Mutating a nanobody against a ribbon-helix-helix antitoxin

A lone tyrosine stands out among the acidic, amide and aliphatic side chains of this helical binding site. The target is a ribbon-helix-helix domain protein from Eubacteriales, the antitoxin component of a toxin-antitoxin system, and the binder is a 121-residue nanobody.

Target sequence: MVKDAYDMFFKNISMQFHDDSLVNALVEDAEELAKYGEKRVALENFLENVLANEVTISKEAVTLAEKAFSDAPNDYDIEIINELKKTDVT

Starting nanobody: QVQLVESGGGLVQAGGSLRLSCAASGRTYTINRYGWFRQAPGKEREFVAVVGVVFGRTDYAHSVKGRFTISRDNAKNTVYLQMNSLKPEDTAVYYCAVALYRYDPYYFDYWGQGTQVTVSS

Here is the predicted structure of the unmutated complex.
């Protein structure tokens, strides 16, 4: 996974959702996963929860997530990114 | 931590229908998928149905395909099992379960206490 893009992704999320209690909880869960597991798993879990809870993240955030996965693409991560692109209308 | 409460079980005659409900509370925003399992007396717990939260994809045990339908109400953190054309062999305690991760499609982190379904002939 591209680690610079991963870090920039979560910085973008933090800036956009500074006081959002739901998103903060999702970030904390992803940080815990990254601490005891792989960062790819943490990013996948965060994006799944974004979709499941109908959180709209910016186009820039979606691009950073796509770049973070770009060194080892798989069908599931591509499917997640494609779904995020549908919800990033604004 | 997620808590699960099943309801809707009971006694029904063969050929009848029941609708089970499972209400999730607690950290429900982390749920990846909901599942239903059942355990008949003297048998191991067996998979019945699963639904994913993200894409809404479902899967069923062969023994219940075409008769049972799993569905979810996003607004209420509730999953349902519609059971039609019930048979005596469907008699079991039915458990709701949730998973936080997609790694093992049949691994579930939290379980309800179960609701009894009894199908009489």
């Amino acid at each position: 996974m591209v680690k610079d893009a991963y870090d920039m992704f979560f910085k973008n999320i933090s800036m956009q959702f500074h006081d959002d209690s739901l998103v903060n909880a999702l970030v904390e869960d992803a940080e815990e996963l990254a601490k005891y597991g792989e960062k790819r798993v943490a990013l996948e879990n965060f994006l799944e929860n974004v979709l499941a809870n109908e959180v709209t993240i910016s186009k820039e955030a979606v691009t950073l997530a796509e770049k973070a996965f770009s060194d080892a693409p798989n069908d599931y991560d591509i499917e997640i990114i494609n779904e995020l692109k549908k919800t990033d209308v604004t | 931590q997620v808590q699960l409460v099943e309801s809707g079980g009971g006694l029904v005659q063969a050929g009848g229908s029941l609708r089970l409900s499972c209400a999730a509370s607690g950290r429900t925003y982390t749920i990846n998928r909901y599942g239903w399992f059942r355990q008949a007396p003297g048998k191991e717990r067996e998979f019945v149905a699963v639904v994913g939260v993200v894409f809404g994809r479902t899967d069923y045990a062969h023994s219940v395909k075409g008769r049972f339908t799993i569905s979810r109400d996003n607004a209420k953190n509730t999953v349902y099992l519609q059971m039609n054309s019930l048979k005596p062999e469907d008699t079991a305690v039915y458990y709701c379960a949730v998973a936080l991760y997609r790694y093992d499609p049949y691994y579930f982190d939290y379980w309800g206490q179960g609701t009894q379904v009894t199908v009489s002939s």

All structures and effects described here are computed predictions, untested by experiment. Each variant is made from the running best, initially the starting nanobody, and compared with it. Numbering is sequential along each chain and follows no antibody scheme.

Variant 1. L100A shortens a leucine in the binder's CDR3 loop that only grazes target Asn45. Modeling suggests that the binder loses affinity. It cannot be placed reliably on the target, and so slight a contact does not explain why; perhaps the leucine supports the loop's shape.

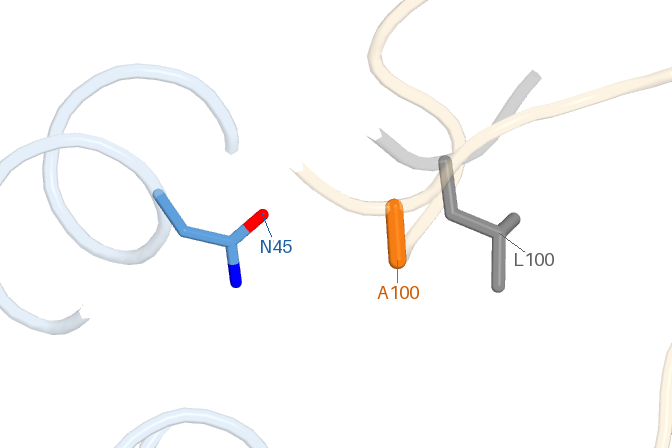
L100A beside target Asn45, with the old side chain gray, the new one orange and the target blue. Here and below, any dashes link polar atoms that lie close in one sampled model; the discussion ignores those that don't recur across predictions.

Variant 2. R102I replaces a CDR3 arginine that forms salt bridges with target Glu44 and Glu48 and rests against Tyr76. The predicted affinity trails that of the running best. No dependable complex emerges, possibly because branched isoleucine offers neither a charge for the glutamates nor a flat face for the ring.

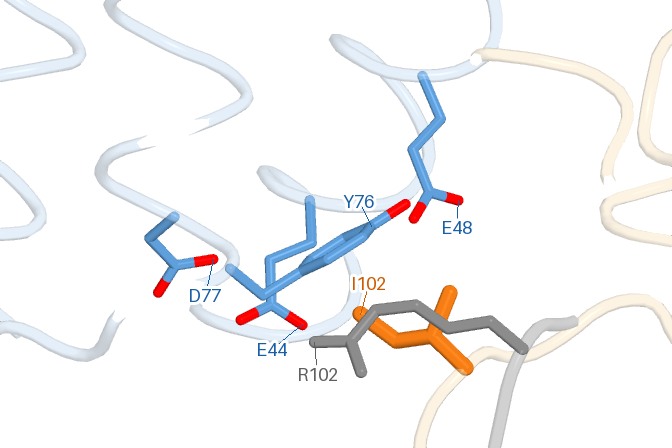
R102I with target Glu44, Glu48, Tyr76 and Asp77.

Variant 3. Y29G, R57H and Y103K alter all three binding loops. Binder Tyr29 covers target Leu22, Ala25 and Leu26 and makes a backbone hydrogen bond to Asn53; binder Arg57 pairs with target Glu79, and binder Tyr103 meets target Val41. Scoring the combination suggests poorer binding. The binder's position becomes uncertain, and although glycine would leave a hydrophobic patch uncovered, any of the mutations could be responsible.

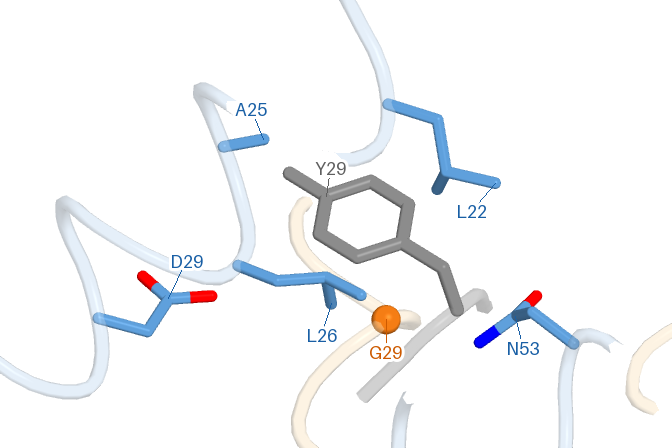
Y29G with target Leu22, Ala25, Leu26 and Asn53.

Variant 4. Y29S, T30L and F55I replace the same CDR1 tyrosine, a threonine skimming target Asp29 and Asn49, and a CDR2 phenylalanine lying against target Glu79, Ile80 and Glu83. The prediction: a worse binder. No convincing pose is found, perhaps because removing both rings sacrifices too much packing surface.

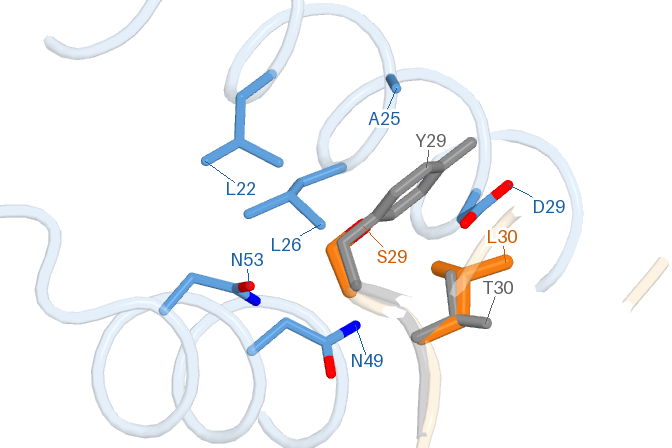
Y29S and T30L overlaid on the earlier pose, near target Leu22, Leu26, Asp29 and Asn49.

Variant 5. Y103E puts an acid in place of the CDR3 tyrosine touching target Val41. With it, the binder's modeled hold is about unchanged, and the mutation is not kept. The glutamate still meets Val41, while binder Phe55 gains contact with target Tyr76. The ring at binder position 103 appears dispensable.

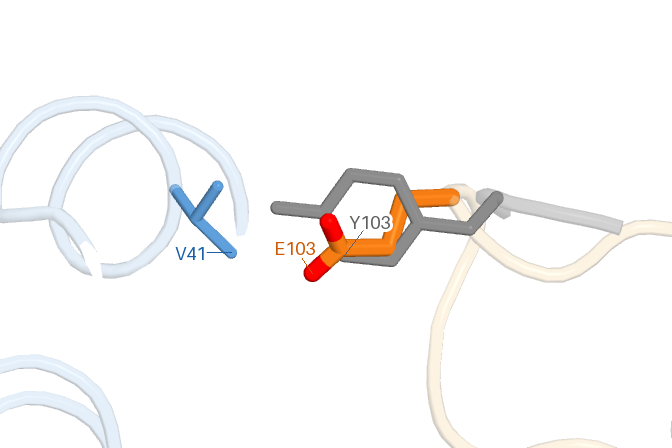
Y103E with target Val41.

Variant 6. N32L, R102Y and Y103L replace a CDR1 asparagine that brushes target Glu48, the arginine engaging target Glu44, Glu48 and Tyr76, and the tyrosine on target Val41. Modeling suggests that the binder gains affinity, and all three mutations enter the running best. Binder Leu32 now packs against Glu48, binder Tyr102 keeps the Tyr76 contact without the salt bridges, and binder Leu103 retains Val41. Target Asn45 also gains a backbone hydrogen bond with binder Leu100 and contact with binder Tyr101. Closer packing may outweigh the lost charge pairs, but no single mutation can be credited.

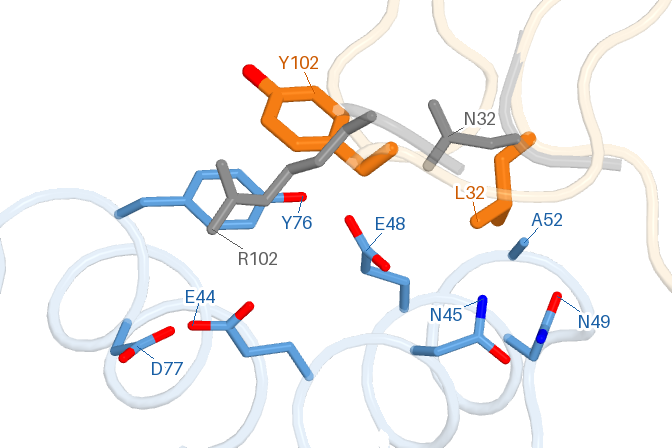
R102Y and N32L with target Glu44, Asn45, Glu48 and Tyr76.

Variant 7. L32M exchanges the new leucine against target Glu48 for methionine. The computed affinity falls far short of the running best. No reliable placement remains, suggesting that hydrophobicity alone is insufficient and leucine's compact, branched shape matters.

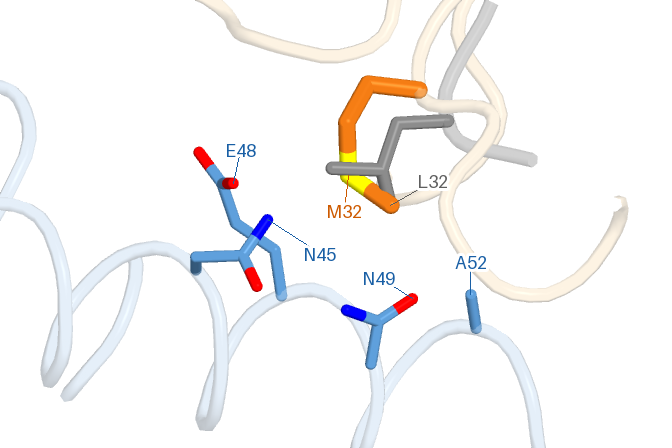
L32M with target Asn45, Glu48, Asn49 and Ala52.

Variant 8. Y29D, L32F and Y102T change the residues resting on the target's Leu22 patch, Glu48 and Tyr76, respectively. Scoring them suggests much poorer binding. The model settles on no clear complex. Charge on a hydrophobic patch, crowding by phenylalanine and lost ring packing could each contribute.

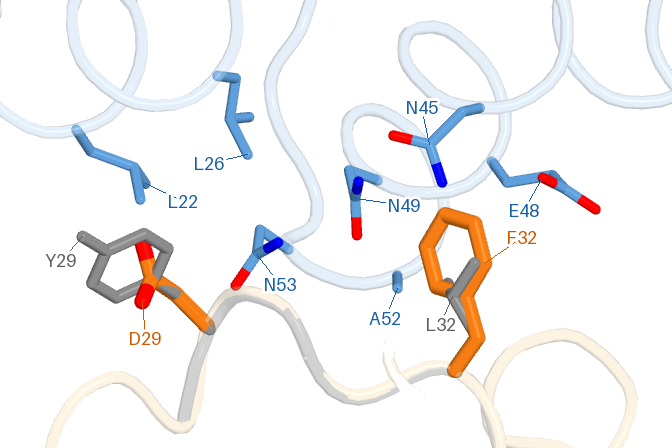
Y29D and L32F overlaid on the earlier pose, near target Leu22, Leu26 and Glu48.

Variant 9. Y29H, T30H and L32K rework CDR1 where it covers the target's Leu22 patch, grazes Asp29 and Asn49, and meets Glu48. The prediction: a far worse binder. No trustworthy pose results. Lysine might seem a natural partner for Glu48, but this more polar loop probably gives up useful nonpolar contact.

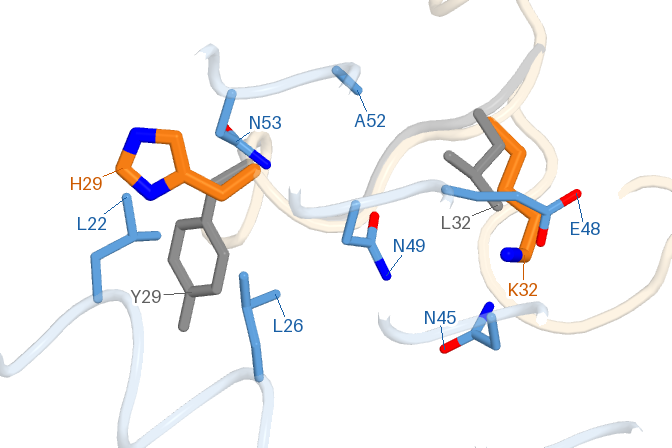
Y29H and L32K overlaid on the earlier pose, near target Leu22, Leu26 and Glu48.

Variant 10. R27S, F55I and R57I remove, respectively, a salt bridge to target Asp29, a ring against target Glu79 and Glu83, and a salt bridge to Glu79. With them, the binder's predicted hold loosens greatly. Its orientation is unresolved, plausibly because an acidic surface loses two positive partners, though the mutations are not separated.

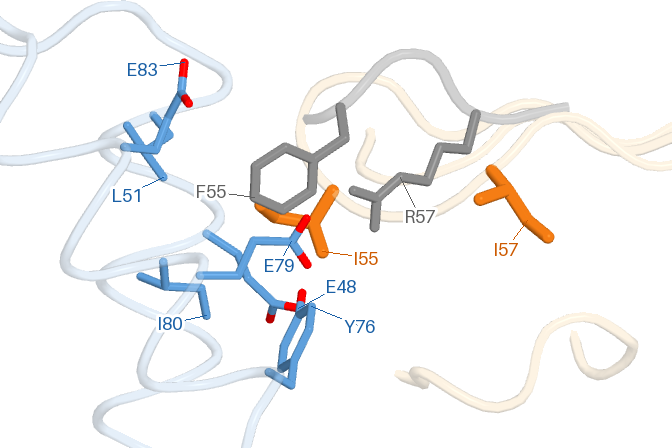
F55I and R57I overlaid on the earlier pose, near target Glu79, Ile80 and Glu83.

Variant 11. L32W puts the largest side chain where leucine meets target Glu48. Modeling suggests a large loss of affinity. The binder no longer docks convincingly. Tryptophan may be too bulky, which, together with the methionine result, points to a shape-selective position.

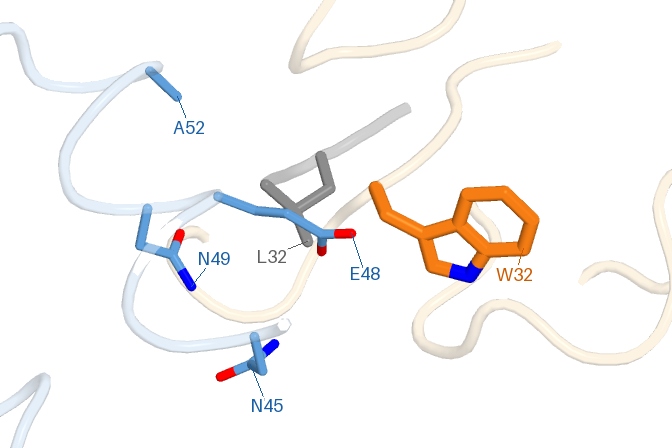
L32W with target Asn45, Glu48, Asn49 and Ala52.

Variant 12. Y29L changes only the tyrosine spanning target Leu22, Ala25 and Leu26. The expected affinity lags far behind that of the running best. No firm pose is obtained. Leucine is hydrophobic too, so this patch seems to need something more particular, probably tyrosine's broad ring.

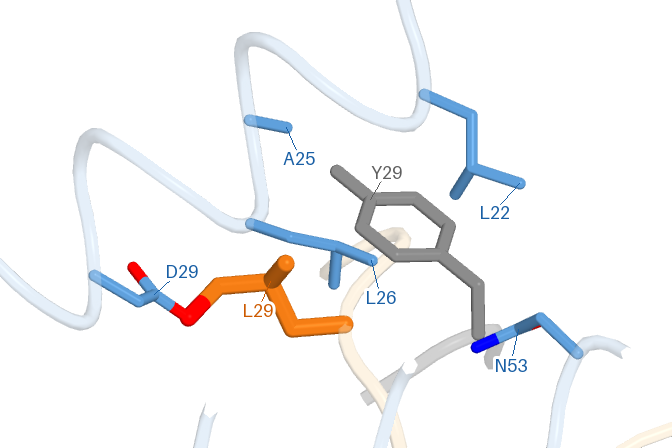
Y29L with target Leu22, Ala25, Leu26 and Asn53.

Variant 13. F55R places arginine where phenylalanine lies against target Glu79 and Glu83. Scoring it suggests much better binding, and this variant becomes the running best. Arg55 preserves that packing and adds salt bridges to target Glu48 and Glu79. Binder Val54 trades target Glu48 for Ala52, and binder Leu103 reaches target Tyr76. Arginine likely suits this spot because its long stem packs while its tip complements the surrounding acids.

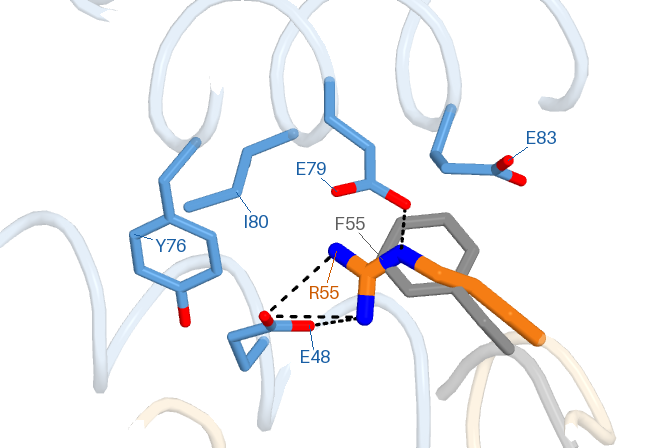
F55R with target Glu48, Glu79 and Glu83.

Variant 14. R55K substitutes lysine for the arginine bridging target Glu48 and Glu79. The computed verdict: a much weaker binder. The complex is no longer well defined. Positive charge alone seems inadequate, perhaps because lysine lacks the reach and forked hydrogen-bonding tip to span both acids.

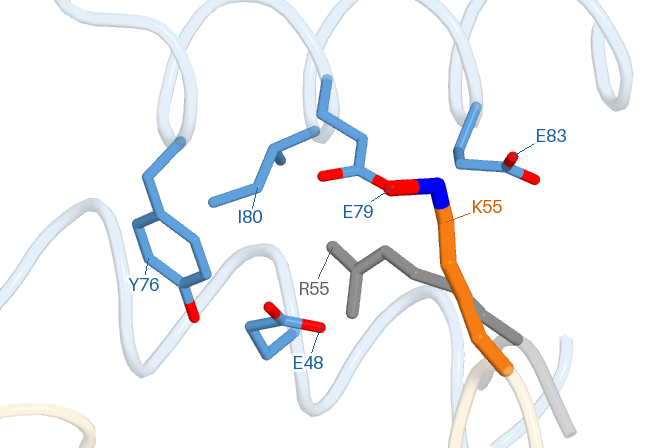
R55K with target Glu48, Glu79 and Glu83.

Variant 15. R57I, Y101Q and L103M alter the arginine paired with target Glu79, the tyrosine against target Leu33 and Asn45, and the leucine on target Tyr76. With these mutations, the modeled hold loosens. In the binder, Ile57 finds no lasting partner, Gln101 only brushes Asn45, and Met103 keeps the Tyr76 contact. The lost salt bridge and ring packing are the likelier causes, in unknown proportion.

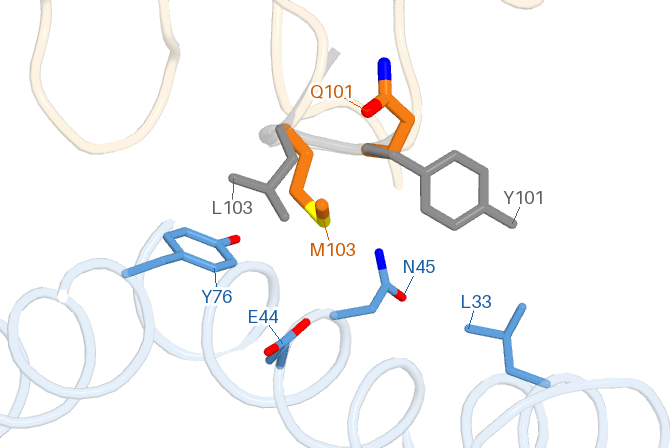
Y101Q and L103M with target Leu33, Asn45 and Tyr76.

Variant 16. R27H, I31L and L32N change the arginine paired with target Asp29, an isoleucine just reaching target Ala52, and the leucine on target Glu48. Modeling suggests that affinity drops sharply. No credible arrangement is found. Mostly neutral histidine would weaken the salt bridge and restoring asparagine may undo packing, but neither effect is isolated.

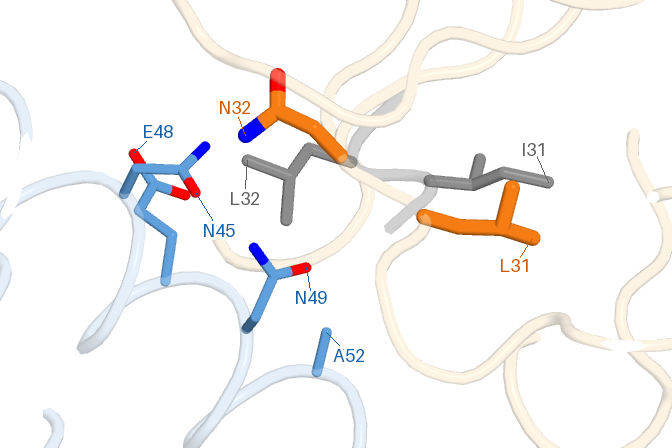
L32N and I31L with target Asn45, Glu48, Asn49 and Ala52.

Variant 17. Y101H puts a smaller ring where tyrosine contacts target Leu33 and Asn45. Its predicted affinity is far below that of the running best. His101 keeps Leu33 but loses Asn45, while binder Leu32 picks up target Asn49 and binder Leu103 target Val41. These additions apparently cannot replace a ring that spans both partners.

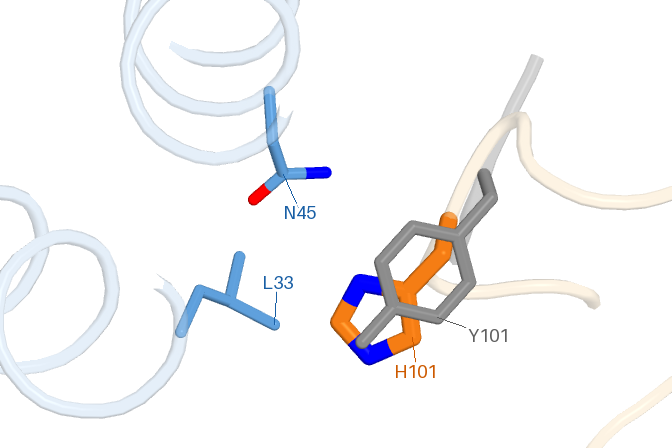
Y101H with target Leu33 and Asn45.

Variant 18. Y102H makes the same exchange at the tyrosine resting on target Tyr76. Scoring it suggests far poorer binding. His102 still touches Tyr76 and adds packing and a hydrogen bond with target Glu44, while binder Leu103 shifts from Tyr76 to target Val41. Reduced coverage of Tyr76 may matter, but the contacts do not readily explain so large a loss.

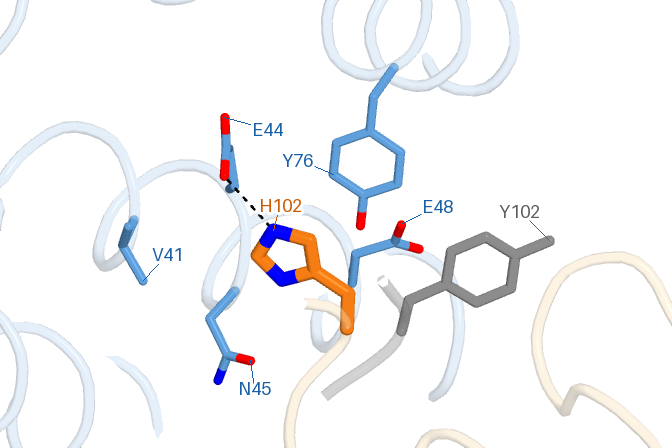
Y102H with target Val41, Glu44 and Tyr76.

Variant 19. R55K, Y101E and Y102M replace the arginine between target Glu48 and Glu79, the tyrosine on target Leu33 and Asn45, and the tyrosine on target Tyr76. The prediction: a much worse binder. It cannot be positioned with confidence. R55K is already damaging alone, and an added acid and two lost rings may compound that.

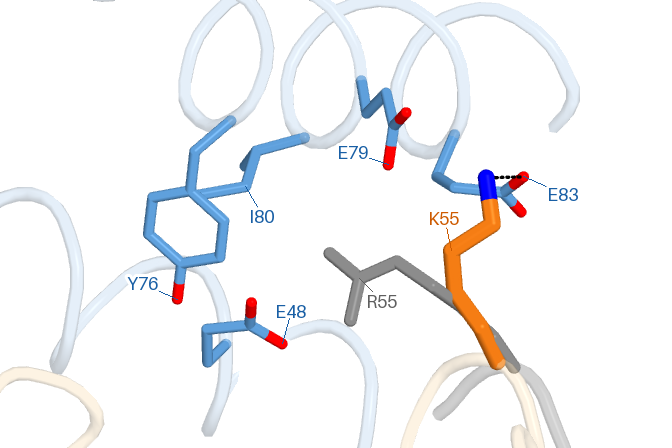
R55K with target Glu48, Tyr76, Glu79 and Glu83.

The best design overall is variant 13, which carries N32L, F55R, R102Y and Y103L and is predicted to bind far better than the starting nanobody.

Final sequence: QVQLVESGGGLVQAGGSLRLSCAASGRTYTILRYGWFRQAPGKEREFVAVVGVVRGRTDYAHSVKGRFTISRDNAKNTVYLQMNSLKPEDTAVYYCAVALYYLDPYYFDYWGQGTQVTVSS

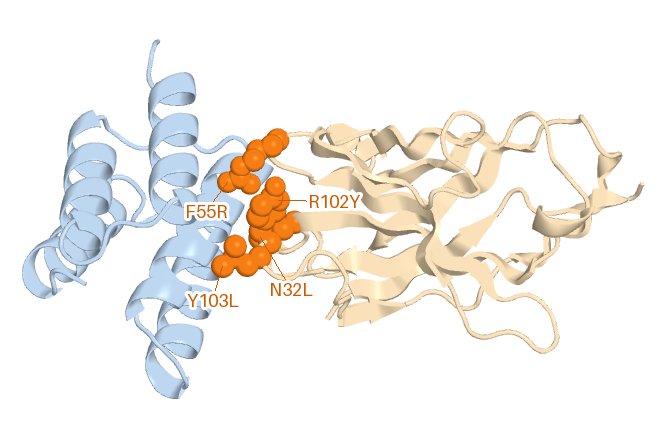
The final complex, with the target pale blue, the binder pale orange and side chains that differ from the start as orange spheres.

For this target, the predictions favor arginines facing the acids and well-fitted rings and leucines between them. The clearest gain comes from binder Arg55, which spans target Glu48 and Glu79. Binder Arg27 and Arg57 pair with target Asp29 and Glu79, although their importance rests on combined mutations.

For packing, the models prefer tyrosine at binder position 29 over target Leu22, Ala25 and Leu26, at 101 against target Leu33 and Asn45, and at 102 against target Tyr76. They favor leucine at binder position 32, beside target Glu48, and leucine over alanine at 100, while 103 appears more tolerant. In the binder, they argue against lysine at 55, methionine or tryptophan at 32, removing the ring at 29, and histidine at 101 or 102: at these positions, keeping a side chain's general character without its shape seems insufficient.